Biochemist: The target is a DUF3293 domain-containing protein from Gammaproteobacteria.

Target sequence: MRQPDIEIYLKEDFLDELSTWLEQQVGELELGPWSGNTRRGTLQGEAPIPLMLVRRAAGKWASIWFDSDCTPWATDLDCARAVASGIQREVRCSMGGWEEEQGETDADRWMKVTAEGEADFIWAQSP

Starting minibinder: MTDEEIIEEIKKFMRENPKKTAEDQYFAAKRFLRELVAQNPGFKNFNWLMEQLEKELREFMRENQ

Co-folded model of the target and the binder:
């Protein structure tokens, strides 16, 4: 099912690579200035897609949030797969965080995606 | 606004804007958190904020649904 928004994580060093790739694959990207660690913008898909970047979201990882249900991707994982393949960098996305307590993971369950494949993992706990 | 104060605002938001399902509440709270961090560049640990949001959502849903 299509999610109401899309969120992925990428090392902040690669945000310029992501921006270039988004313009090549989706449409014109307009980014405003950084305000502290956040930056807003709009990606021109079939309809405008508001987005927000948060650098240093988890150590050296940045969060990229597409605030639209009209993105090219139905799920965070679909987006992570497309980006990881497109820029040849690791992309991470949340697996929902609602796993059962007796399951193998807790609220920190994530997927790490590269061009070569993907695997679930537990991303380090916050302080 | 400190990271802890951001979490208190999220708790207030959920109380004042309850949703029918946990999933709807989560997306609404996440959107609200994103707006708060955009307006408050002094936040320190975004991943911690997201983890606390999930924790508070679980507690909120247990008490209200």
């Amino acid at each position: 099912m299509r999610q109401p928004d899309i969120e992925i994580y990428l090392k902040e060093d690669f945000l310029d690579e992501l921006s270039t790739w988004l313009e090549q694959q989706v449409g014109e990207l307009e980014l405003g200035p950084w305000s502290g660690n956040t930056r807003r913008g709009t990606l021109q898909g079939e309809a405008p897609i508001p987005l927000m970047l948060v650098r240093r979201a988890a150590g050296k990882w940045a969060s990229i949030w597409f605030d639209s249900d009209c993105t090219p991707w139905a799920t965070d994982l679909d987006c992570a797969r497309a980006v990881a393949s497109g820029i040849q960098r690791e992309v991470r996305c949340s697996m929902g965080g609602w796993e059962e307590e007796q399951g193998e993971t807790d609220a920190d369950r994530w997927m790490k995606v590269t061009a070569e494949g993907e695997a679930d993992f537990i991303w380090a706990q916050s302080p | 606004m400190t990271d802890e104060e951001i979490i208190e605002e999220i708790k207030k938001f959920m109380r004042e804007n309850p949703k029918k399902t946990a999933e709807d509440q989560y997306f609404a709270a996440k959107r609200f958190l994103r707006e708060l961090v955009a307006q408050n560049p002094g936040f320190k640990n975004f991943n911690w904020l997201m983890e606390q949001l999930e924790k508070e959502l679980r507690e909120f849903m247990r008490e209200n649904q």

All structures and binding outcomes here come from predicted complexes, not from measurements.

What does R58Y, in the binder's third helix, do?

Structural biologist: Predicted affinity falls, so the starting design remains our reference for comparison. Arg58 rests against the target's Trp98, whereas the tyrosine design cannot be placed reliably on the target, leaving the cause unclear.

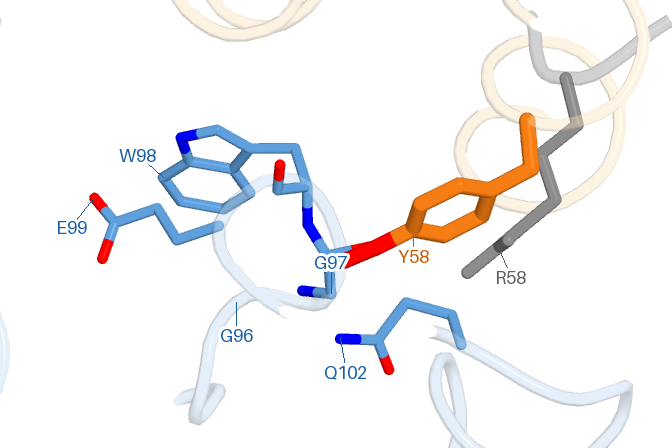
R58Y near target Trp98, with the old side chain gray, the new one orange and target residues blue. Only one of the repeated predictions is pictured each time, with dashes for its possible hydrogen bonds; some don't hold up in repeat predictions, and the text doesn't count them.

Biochemist: And R34V, in the second helix?

Structural biologist: It lowers predicted affinity too. Arg34 forms a salt bridge with target Glu7, hydrogen-bonds to Ser63 and lies against Met52 and Trp65. With valine, no dependable binding arrangement emerges. A short, branched side chain may not reach those strand residues, and it suits a helix poorly.

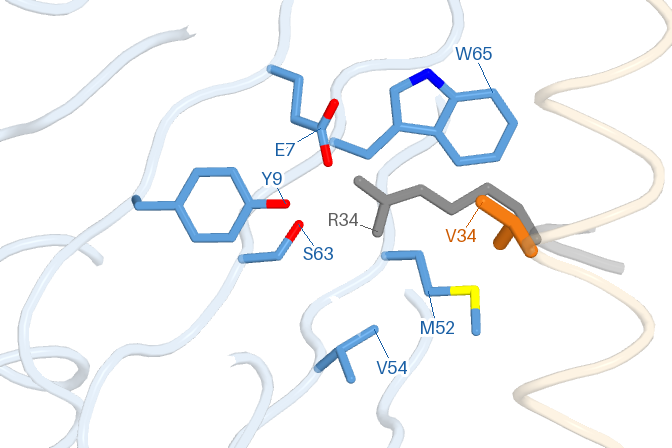
R34V with target Glu7, Met52, Ser63 and Trp65.

Biochemist: How does E51I fare in the third helix?

Structural biologist: Predicted affinity is about the same, and the reference stays. Glu51 sits near the target's Asp108, another negative charge. Isoleucine replaces that pairing with simple packing, so the repulsion seems to cost little.

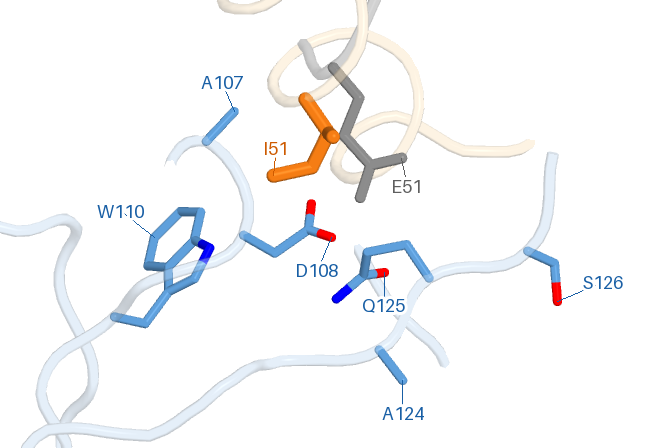
E51I beside target Asp108 and Trp110.

Biochemist: What about shortening an acid in the second helix with E35D?

Structural biologist: There is little change in predicted affinity, so Glu35 stays. Either acid forms a salt bridge with target Arg40, suggesting that the exact reach is unimportant here.

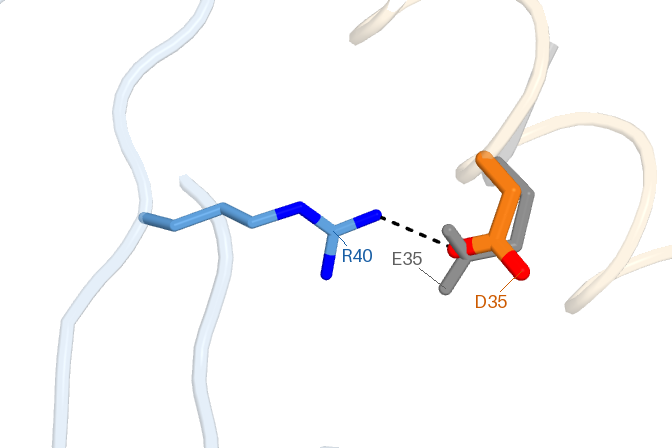
E35D opposite target Arg40.

Biochemist: What happens with K30H, on the same helix?

Structural biologist: Predicted affinity falls sharply, and we keep the lysine. Lys30 forms salt bridges with the target's Asp5 and Glu7, while the histidine design has no trustworthy docked position. Histidine is shorter and mostly uncharged at neutral pH, so it probably cannot satisfy that acidic pair.

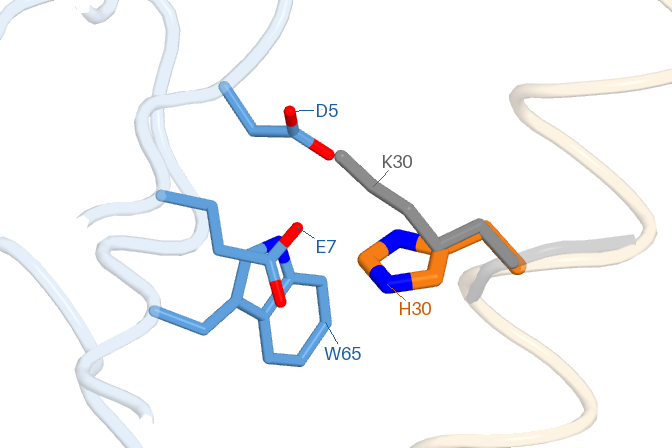
K30H laid onto the earlier design's pose, with target Asp5, Glu7 and Trp65.

Biochemist: And F46R, at the start of the third helix?

Structural biologist: That brings predicted affinity down, so it is set aside. Phe46 covers the target's Val54 and Ala57. The arginine design's placement is uncertain, but a charged group is plausibly a poor match for these nonpolar residues.

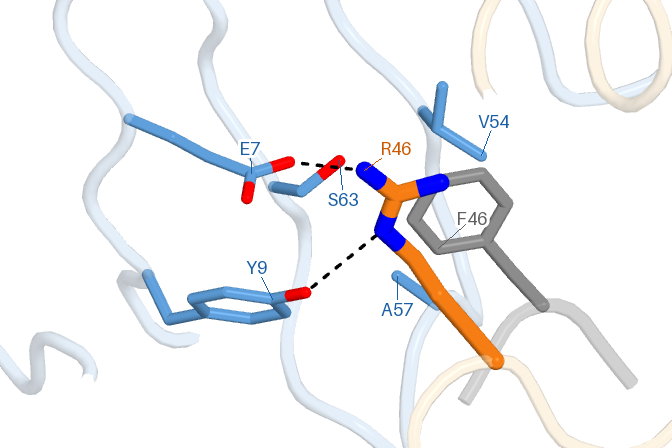
F46R with target Tyr9, Val54 and Ala57.

Biochemist: What does N45Q do in the loop just before it?

Structural biologist: Predicted affinity holds roughly steady, and the reference is unchanged. Both amides only graze the target's Ser126 and Pro127, and glutamine gives up a faint contact with Ala57. Such marginal contacts probably leave room for either length.

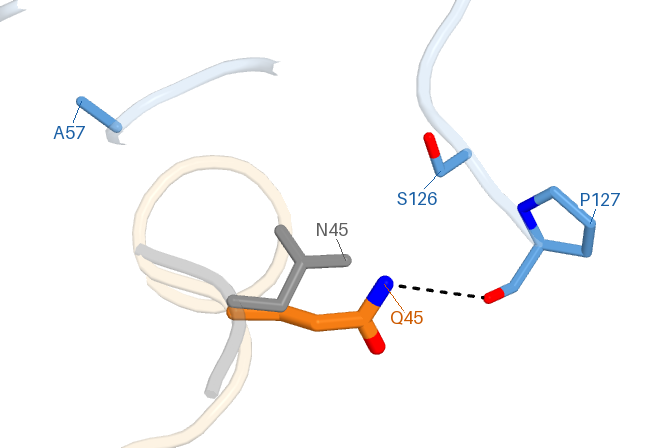
N45Q near target Ala57, Ser126 and Pro127.

Biochemist: Back at binder position 34, how about R34H?

Structural biologist: Predicted affinity rises greatly, and this design becomes the reference. His34 still lies against target Met52 and Trp65, though arginine's links to Glu7 and Ser63 are gone, as is binder Glu35's salt bridge. Meanwhile, binder Lys30 settles against target Glu7, and binder Phe46 against target Ser63. My inference is that a compact ring fits this surface better than long arginine, while covering it as valine could not.

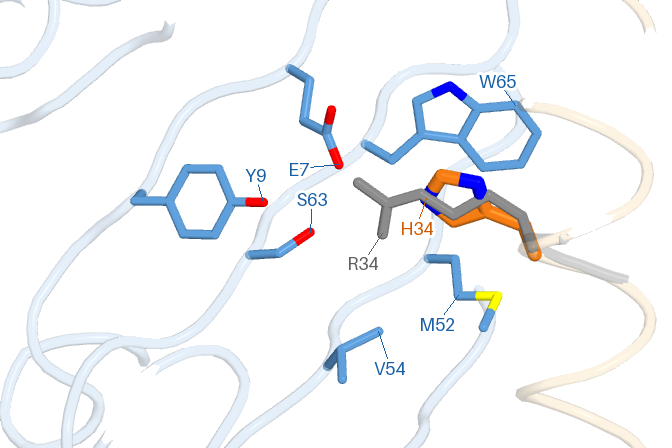
R34H with target Glu7, Met52, Ser63 and Trp65.

Biochemist: With His34 in place, what does K30D do?

Structural biologist: It causes a large fall in predicted affinity, so Lys30 stays. The salt bridges to target Asp5 and Glu7 give way to an acid facing acids, and binder Val37 and Ala38 lose contact with target Met52. Together with K30H, this suggests that the site needs a positive charge.

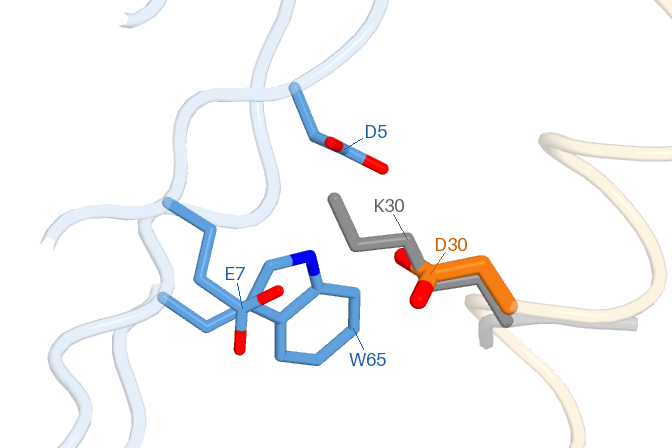
K30D with target Asp5, Glu7 and Trp65.

Biochemist: How does N47L, early in the third helix, compare?

Structural biologist: Predicted affinity rises, and Leu47 joins His34 in the reference. Asn47 touches target Ala58 and makes a backbone-to-backbone hydrogen bond with Ala57. Leucine preserves both and also reaches the target's Tyr9, Trp110, Trp123 and Gln125. That largely aromatic patch probably favors a hydrophobic partner over a small amide. Elsewhere, binder His34 gains a hydrogen bond to target Glu7.

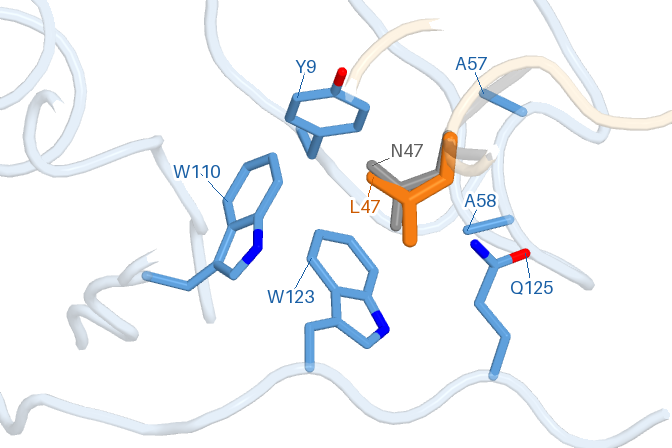
N47L among target Tyr9, Ala57, Ala58, Trp110, Trp123 and Gln125.

Biochemist: And a leucine next door, F46L?

Structural biologist: Here predicted affinity falls, and Phe46 is retained. In the reference, its ring contacts the target's Tyr9, Val54, Ala57 and Ser63. Leucine keeps Val54 and Ala57, adding a backbone hydrogen bond to the latter, but loses Tyr9 and Ser63. Binder Phe43 also leaves target Thr38. Leucine seems too small to fill the ring's place.

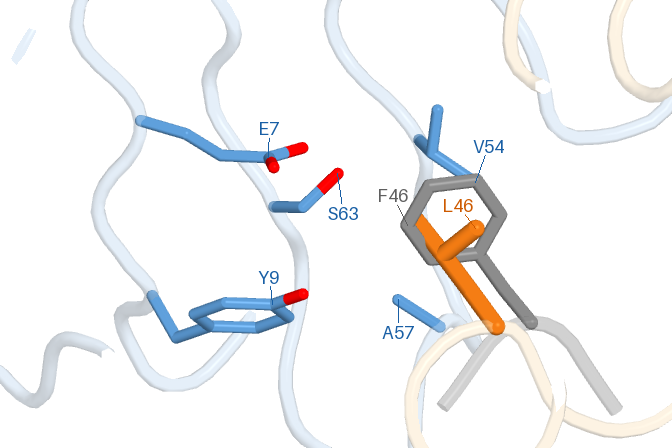
F46L with target Tyr9, Val54, Ala57 and Ser63.

Biochemist: What comes of Y26W, in the second helix?

Structural biologist: Predicted affinity drops, so the tyrosine stays. Either ring leans on Trp98 in a target loop, but with tryptophan, binder Glu23 loses its own contact with that residue. The bulkier ring may crowd its neighbor without finding a new partner.

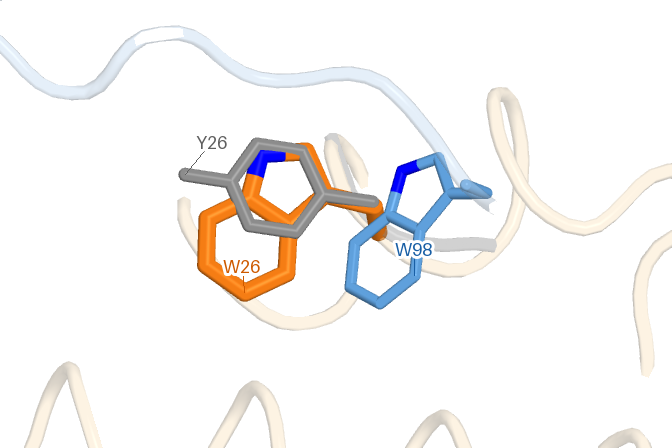
Y26W beside target Trp98.

Biochemist: What about changing that neighbor with E23L?

Structural biologist: Predicted affinity falls, and the substitution is not kept. Glu23 rests on target Trp98, which leucine only brushes. Reach and shape may matter more here than hydrophobicity.

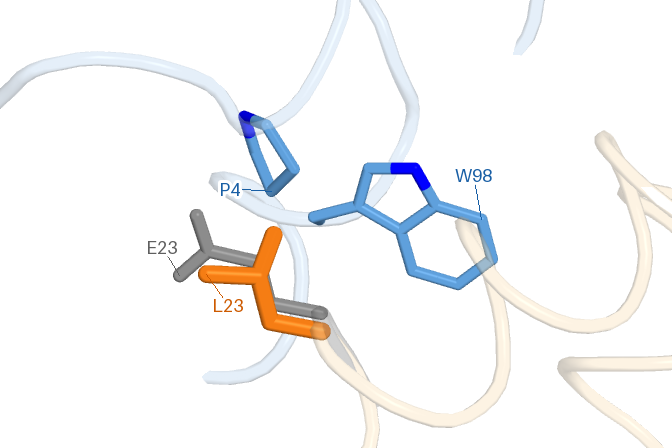
E23L near target Pro4 and Trp98.

Biochemist: And E23R?

Structural biologist: That raises predicted affinity, so Arg23 enters the reference. It keeps the contact with target Trp98, extends to Met1 and hydrogen-bonds to the backbone of Arg2. Binder Tyr26 also gains contact with target Gly97, and binder Phe27 with target Trp98. Arginine's long chain and hydrogen-bond-donating tip appear to let it span that loop and the target's N-terminus.

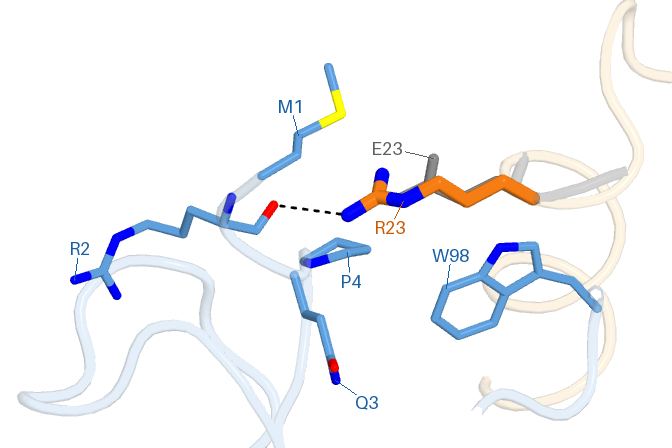
E23R with target Met1, Arg2 and Trp98.

Biochemist: How does R58K do in the third helix?

Structural biologist: Predicted affinity is essentially level, and Arg58 stays. In this reference it forms a salt bridge with target Glu101, whereas lysine merely skims the target's Gly97, Glu99 and Glu100. That particular bridge looks dispensable, although a flexible, positive side chain may suit this acidic loop better than tyrosine.

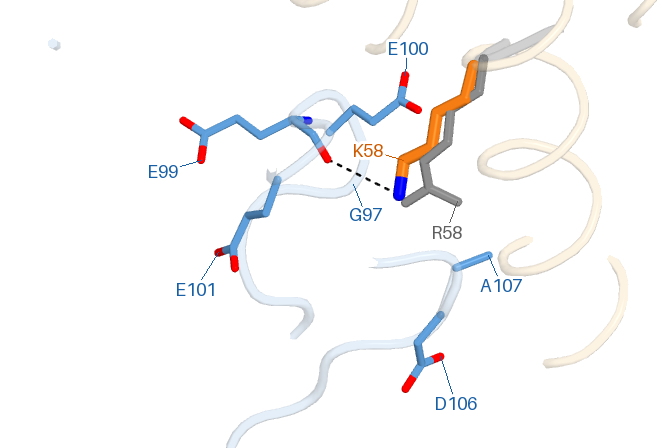
R58K near target Gly97, Glu99, Glu100 and Glu101.

Biochemist: What does F46R do in the current reference?

Structural biologist: Predicted affinity falls again, so the reference stands. Arg46 keeps its contacts with target Ala57 and gains a salt bridge to Glu7, but gives up the ring's packing against Tyr9, Val54 and Ser63. Binder Lys30 also loses its packing against target Glu7, and binder Phe43 against target Thr38. The new charge pair apparently cannot repay those losses.

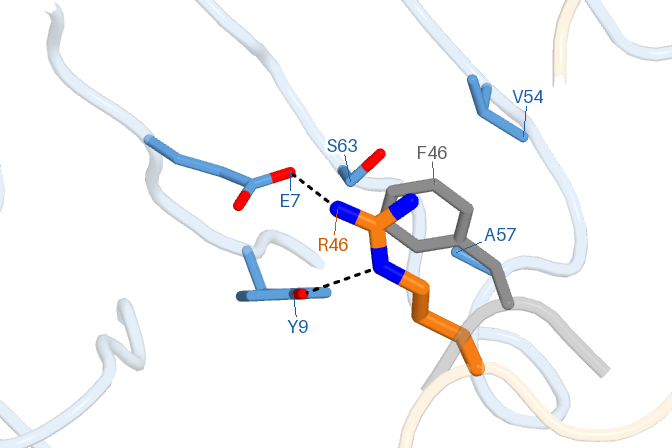
F46R with target Glu7, Tyr9, Val54, Ala57 and Ser63.

Biochemist: Which design comes out best overall?

Structural biologist: The one carrying E23R, R34H and N47L. Its predicted affinity is far above the starting design's, and its interface is modelled with confidence.

Its sequence is: MTDEEIIEEIKKFMRENPKKTARDQYFAAKRFLHELVAQNPGFKNFLWLMEQLEKELREFMRENQ

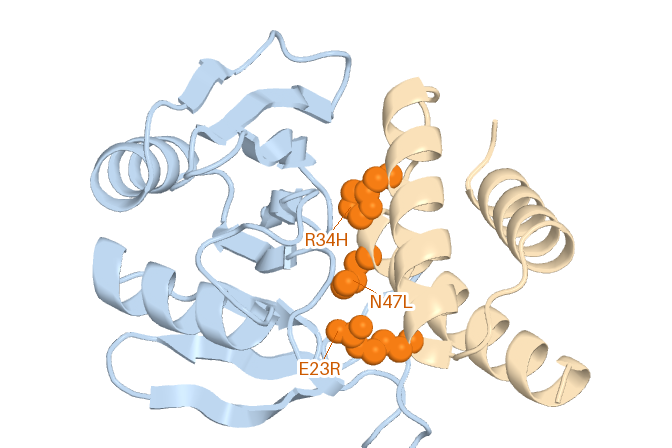
The whole final complex, with the target pale blue, the binder pale orange and side chains that differ from the start as orange spheres.

Biochemist: So what does this target want from a binder?

Structural biologist: The predictions favor a positive charge at binder position 30, where lysine meets target Asp5 and Glu7, and a compact histidine ring at 34 against target Met52 and Trp65. In the third helix, they favor aromatic Phe46 over target Tyr9, Val54 and Ser63, and hydrophobic Leu47 against target Trp110 and Trp123, both with backbone hydrogen bonds to target Ala57. Around target Trp98, they favor the binder's Tyr26 alongside a long Arg23 that also reaches the target's N-terminus.

Binder positions 35, 45 and 51 tolerate the substitutions tried, and 58 accepts lysine. The predictions argue against removing or reversing the charge at 30, and against valine at 34, leucine at 23, tryptophan at 26 or tyrosine at 58. They also disfavor trading the ring at 46 for leucine or arginine, even when the trade adds a salt bridge.